# A nanobody against ribosomal protein bS20

## The starting interface

The starting design, a 119-residue nanobody, sat against the helices of bacterial small ribosomal subunit protein bS20.

Target sequence: MAQHKQALKRHRQSLKRNARNQHYTSMLRTYVKRARAAIAENPATAGEVIRKATSIIDRVSAKGVIPARTASRKIGRLMKAHAKALAGS

Starting nanobody: EVQLVESGGGLVQPGGSLRLSCAASGFTVGDYLMSWVRQAPGKGLEWVSYIRSSSGLTNYADSVKGRFTISRDNSKNTLYLQMNSLRAEDTASYYCARYGDSPTEGTVWGQGTLVTVSS

Numbering is sequential along each chain, without an antibody scheme, and residues belong to the binder unless marked as the target's. CDR1 and CDR3 met at target Arg51, CDR2 reached target Asp58 and Ser72, and Leu33, Trp47, Tyr50 and Tyr99 gathered around target Met79. All structures and binding effects described here were computed, not measured.

## CDR3 on the helical face

Trial 1 combined D101N and T107V. Asp101 had formed a salt bridge with target Arg51, while Thr107 had grazed target Ala44, Gly47 and His82. The variant was predicted to be the stronger binder and became the running best. Asn101 only brushed target Glu48 and Arg51, Val107 kept the same light contacts, and Tyr50 gained a hydrogen bond to target Asp58. Removing a negative charge near target Glu48 may have helped, but neither substitution was tested alone.

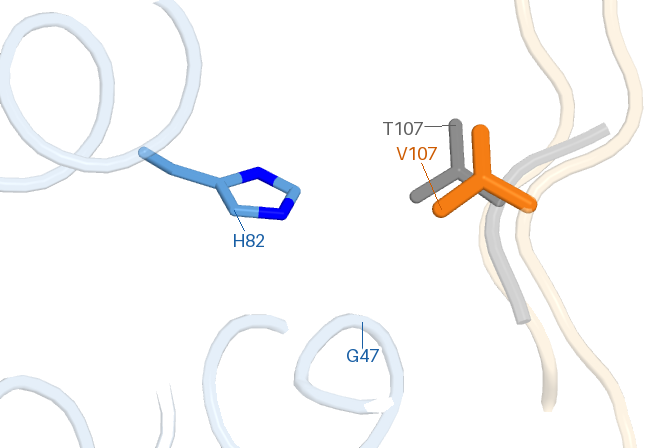
T107V beside target Gly47 and His82, with the old side chain gray, the new one orange and target residues blue. Throughout, dashed lines are the polar contacts of just the one model drawn; the text follows the consensus of the predictions, so the two can differ.

Trial 2 made Y99M. Tyr99 had packed against target Gly47, Ile50, Met79 and His82, also hydrogen bonding to the histidine. The prediction was a large loss for binding, and the substitution was dropped. No reliable pose emerged, suggesting that a flexible chain could not replace the broad, rigid ring.

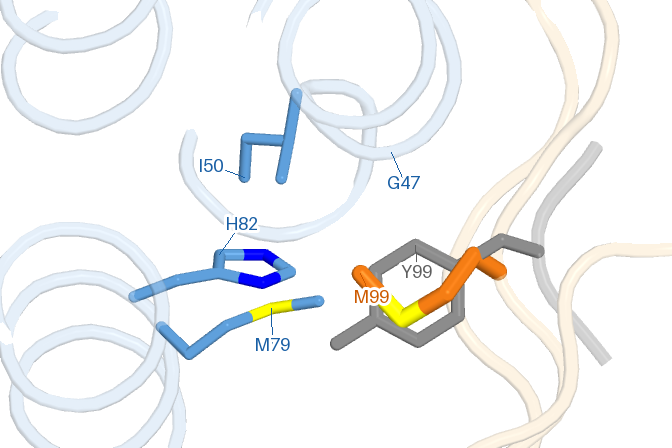
Y99M with target Gly47, Ile50, Met79 and His82.

Trial 3 paired Y99I, at the same site, with P103H, whose proline had barely reached target Glu48. The binder ended up with far worse predicted binding, so the running best stood. Ile99 retained only target Gly47, and His103 skimmed target Thr45 and Glu48. Isoleucine probably fell short of the hydrophobic patch, though His103 may have contributed.

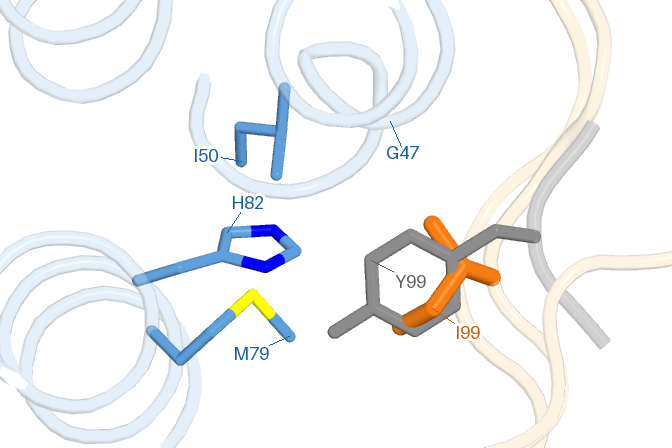
Y99I with target Gly47, Ile50, Met79 and His82.

Trial 4 combined Y99F with G100S. Tyr99 still covered that patch, and Gly100 lay lightly against target Glu48 and Arg51. Engineered into the running best, the pair greatly loosened predicted binding and was discarded. Without a dependable pose, losing the tyrosine hydroxyl could not be separated from adding a side chain next door.

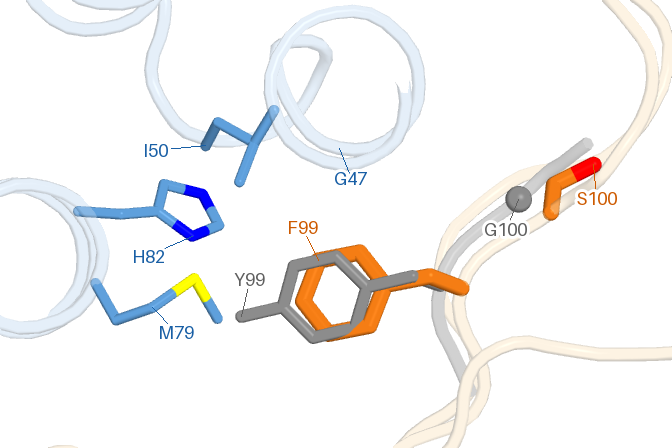
Y99F and G100S laid onto the earlier pose, with target Gly47, Ile50, Met79 and His82.

Trial 5 changed that lightly touching glycine alone, with G100K. The variant was computed to be much the weaker binder and was set aside. It had no credible pose, despite lysine's potential attraction to target Glu48. The loop may have needed glycine's small size or backbone freedom.

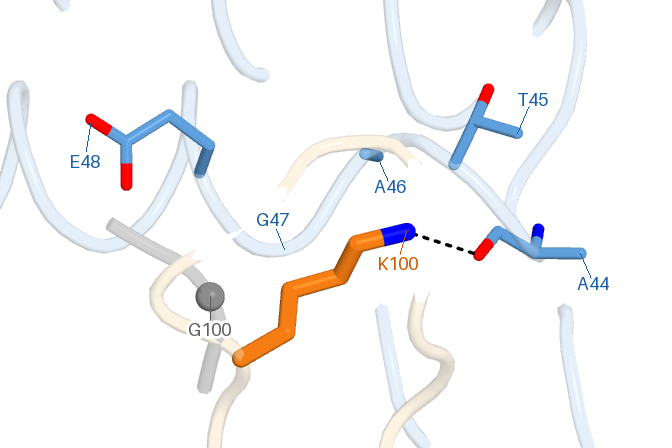
G100K beside target Ala44 through Glu48.

## CDR2 around target Asp58

Trial 6 joined Y50R and N59G. Tyr50 had packed on target Thr54, Ile75 and Met79, Asn59 had touched target Ile75, and both had hydrogen bonded to target Asp58. In the prediction this was a non-event for binding, and it was not kept. Arg50 formed a salt bridge with target Asp58 and still lay against Ile75 and Met79, while Gly59 made no steady contact. The new charge pair may have offset the losses.

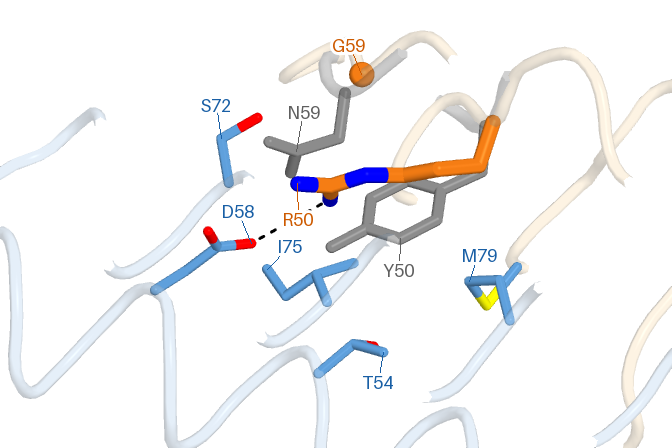
Y50R and N59G with target Thr54, Asp58, Ser72, Ile75 and Met79.

Trial 7 made R52K. Arg52 had hydrogen bonded to target Thr54 and the backbone of target Arg51, packed on target Ser55, and formed a salt bridge with target Asp58. Modelled binding ended up far worse, so arginine stayed. No convincing pose remained. Charge alone was evidently insufficient, perhaps because lysine's single amino group could not bridge several partners.

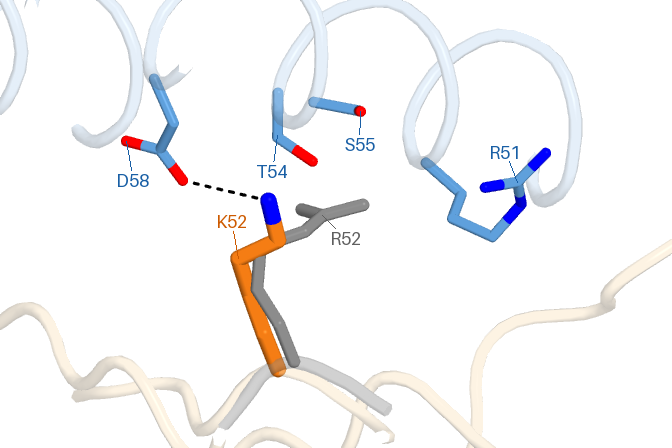
R52K with target Arg51, Thr54, Ser55 and Asp58.

Trial 8 introduced L57T where leucine had rested against target Asp58. The substitution tightened predicted binding and joined the running best. Thr57 barely met the aspartate, and Tyr99 lost its hydrogen bond to target His82. A smaller, polar neighbor may have suited the carboxylate, but the contacts did not explain the gain.

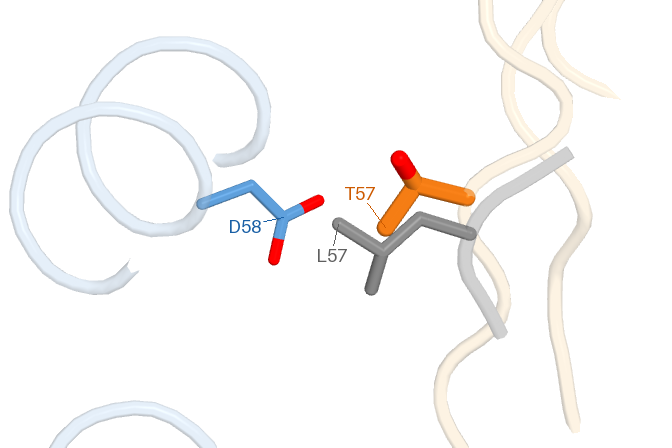
L57T beside target Asp58.

## CDR3 and the target loop

Trial 9 combined Y99V and G106Q. Tyr99 had kept its hydrophobic packing, while Gly106 had just reached target Ala44. This variant was predicted to be a far weaker binder and was abandoned. It found no trustworthy pose. Shortening residue 99 was the likelier cause, given the earlier trials, although glutamine was not tested separately.

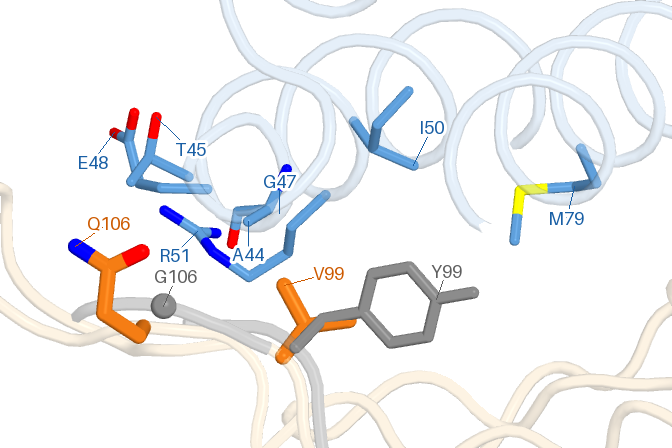
Y99V and G106Q laid onto the earlier pose, with target Ala44, Thr45, Gly47, Glu48, Ile50, Arg51 and Met79.

Trial 10 made G100L, where glycine had skirted target Gly47, Glu48 and Arg51. The computed result was a heavy loss for binding, and glycine remained. The pose was again uncertain. With both charged and hydrophobic replacements faring poorly, space or loop shape seemed to matter more than polarity.

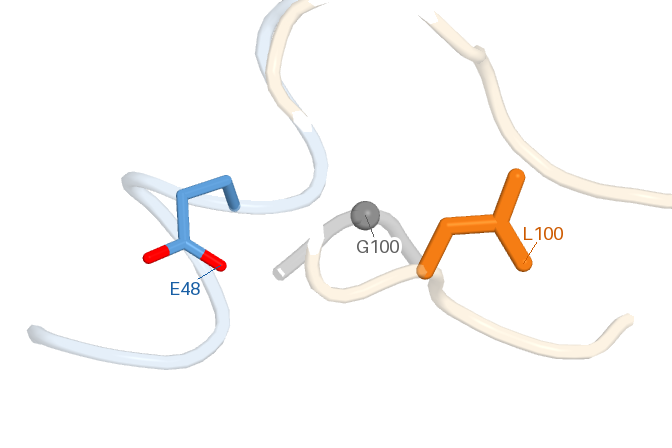
G100L beside target Glu48.

Trial 11 made G106E, replacing the glycine that grazed target Ala44. The binder ended up with better predicted binding, and the substitution was carried forward. Glu106 packed against target Ala44 and Thr45, though framework Leu45 left target Leu86. No salt bridge appeared, so the benefit plausibly came from reaching the target loop.

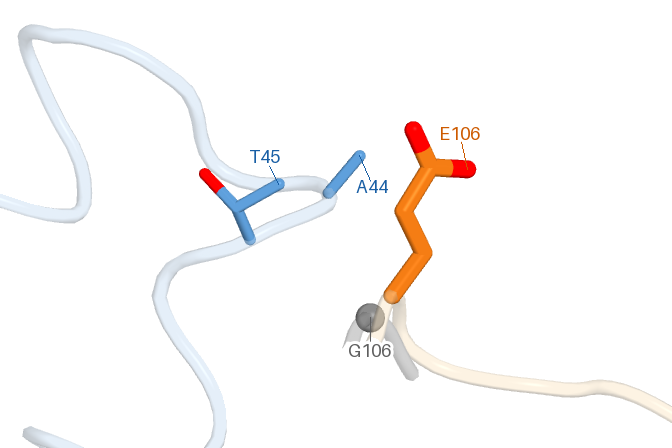
G106E with target Ala44 and Thr45.

Trial 12 paired Y99I with G100Q, replacing the ring on target Ile50, Met79 and His82 and the glycine beside target Glu48. Together they sharply loosened modelled binding and were not retained. No reliable pose formed, and either substitution could have been responsible.

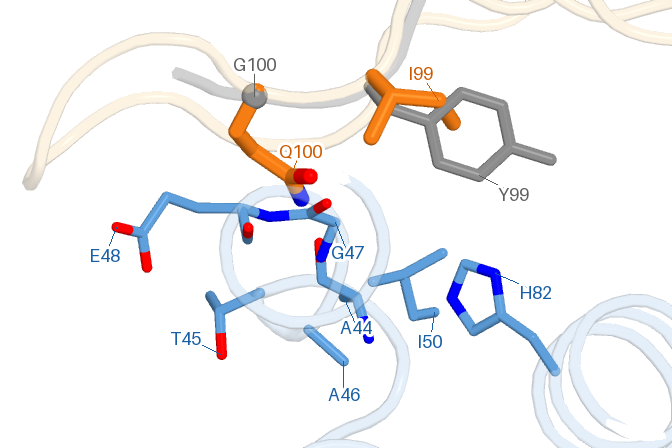
Y99I and G100Q laid onto the earlier pose, with target Ala44 through Glu48, Ile50 and His82.

## The polar contacts of CDR2 and CDR3

Trial 13 combined R52Q and V107I. Arg52 had held its salt bridge to target Asp58 and hydrogen bonds to target Arg51 and Thr54, while Val107 had made a backbone-to-backbone hydrogen bond with target Ala44. The variant was the stronger binder in the prediction and became the running best. Gln52 hydrogen bonded to target Thr54 and Asp58, Ile107 kept the backbone bond, and Pro103 settled against target Glu48. Credit could not be divided, but position 52 apparently needed well-placed hydrogen bonds more than charge.

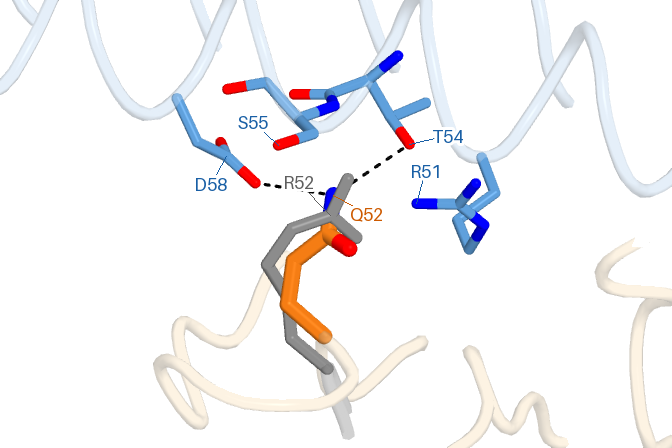
R52Q with target Arg51, Thr54, Ser55 and Asp58.

Trial 14 joined Y50M and Q52W. Both old residues had hydrogen bonded to target Asp58, and Tyr50 had also covered target Thr54, Ile75 and Met79. The pair was a large predicted loss for binding and was dropped. Met50 still touched target Thr54 and Met79, while Trp52 packed broadly and hydrogen bonded to target Ser55. However, positions 50, 52 and 59 all lost their bonds to target Asp58, and Gly100 lost a backbone bond to target Glu48. Extra packing probably could not repay those losses.

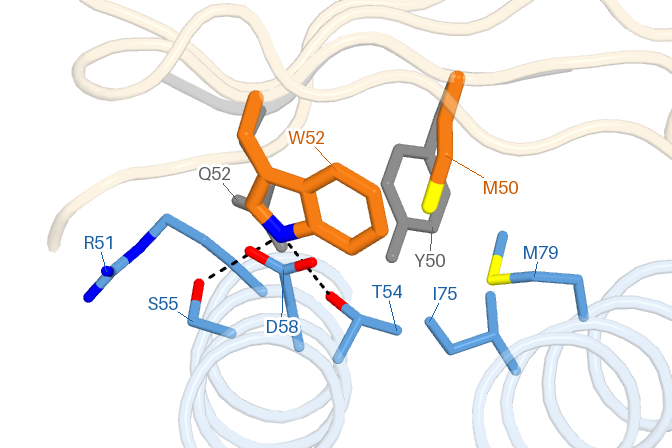
Y50M and Q52W with target Arg51, Thr54, Ser55, Asp58, Ile75 and Met79.

Trial 15 made S102R, where serine had scarcely touched target Glu48. The binder was expected to bind about as well as before, and serine stayed. Arg102 remained marginal and formed no salt bridge, a reminder that nearby opposite charges need not pair.

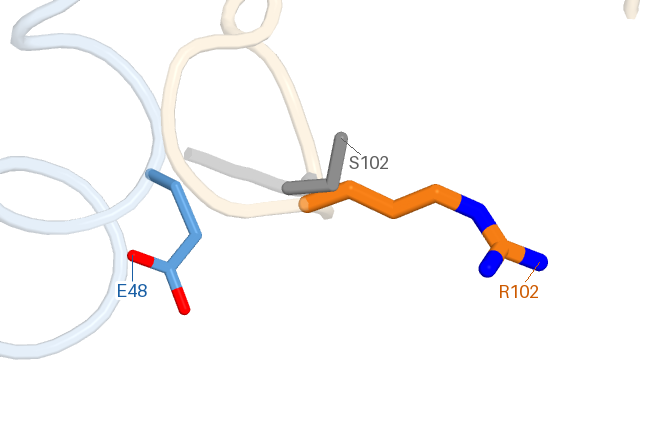
S102R beside target Glu48.

Trial 16 replaced the same peripheral serine through S102A. The substitution preserved predicted binding and was not adopted. Ala102 also just brushed target Glu48, suggesting that this side chain contributed little.

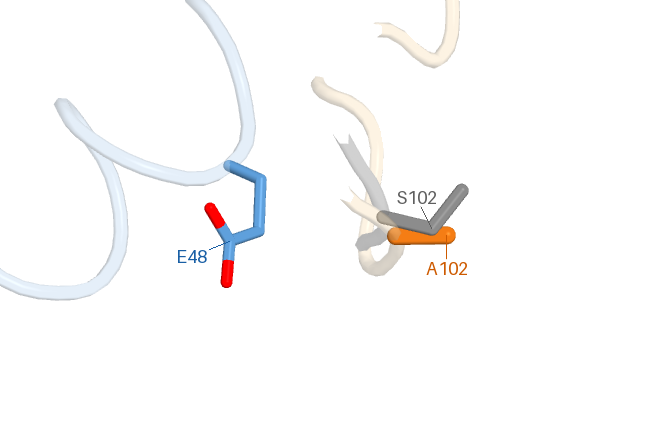
S102A beside target Glu48.

Trial 17 combined N59Y and G100F. Asn59 had hydrogen bonded to target Asp58 and touched target Ile75, while Gly100 had bonded backbone to backbone with target Glu48. The variant was computed to be much the weaker binder, leaving the running best unchanged. Tyr59 kept its bond and added packing on target Ala71 and Ser72, while Phe100 lay against target Thr45, Gly47 and Glu48. Yet the backbone bond moved to target Arg51, and Tyr50 and Gln52 lost their bonds to target Asp58. One or both rings probably displaced the polar network.

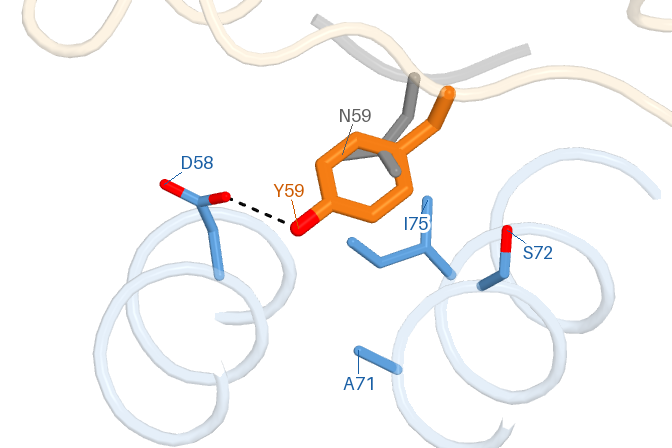
N59Y with target Asp58, Ala71, Ser72 and Ile75.

## The whole interface

The best design came from trial 13 and differed from the start by R52Q, L57T, D101N, G106E and T107I. It was predicted to bind far better than the starting nanobody, with a confidently modelled interface.

Its sequence: EVQLVESGGGLVQPGGSLRLSCAASGFTVGDYLMSWVRQAPGKGLEWVSYIQSSSGTTNYADSVKGRFTISRDNSKNTLYLQMNSLRAEDTASYYCARYGNSPTEEIVWGQGTLVTVSS

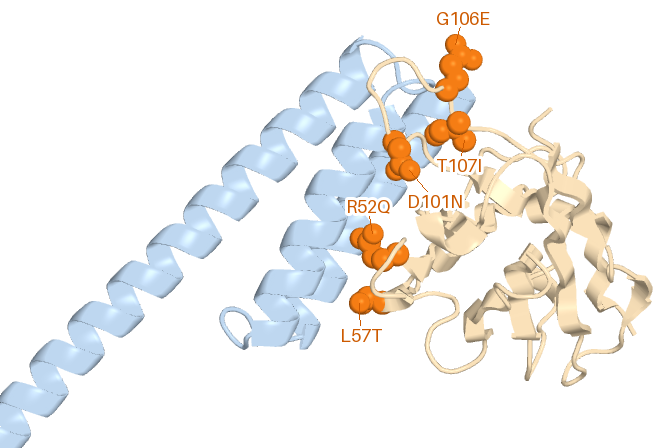
The final complex, with the target pale blue, the binder pale orange and side chains that differ from the start as orange spheres.

Against bS20, the predictions favored Tyr99 across target Gly47, Ile50, Met79 and His82, followed by Gly100 with its backbone against target Glu48. They favored hydrogen bond donors around target Asp58, supplied by Tyr50, Gln52 and Asn59, with a small polar residue at 57. Glu106 and the backbone of hydrophobic Ile107 engaged the target loop, neutral Asn101 met target Arg51, and framework Leu45, Trp47 and Trp109 covered the helix bearing target Met79. Position 102 tolerated both small and large side chains. The changes to avoid were replacing Tyr99 or Gly100, putting lysine at 52, and adding bulk at the expense of the hydrogen bonds to target Asp58.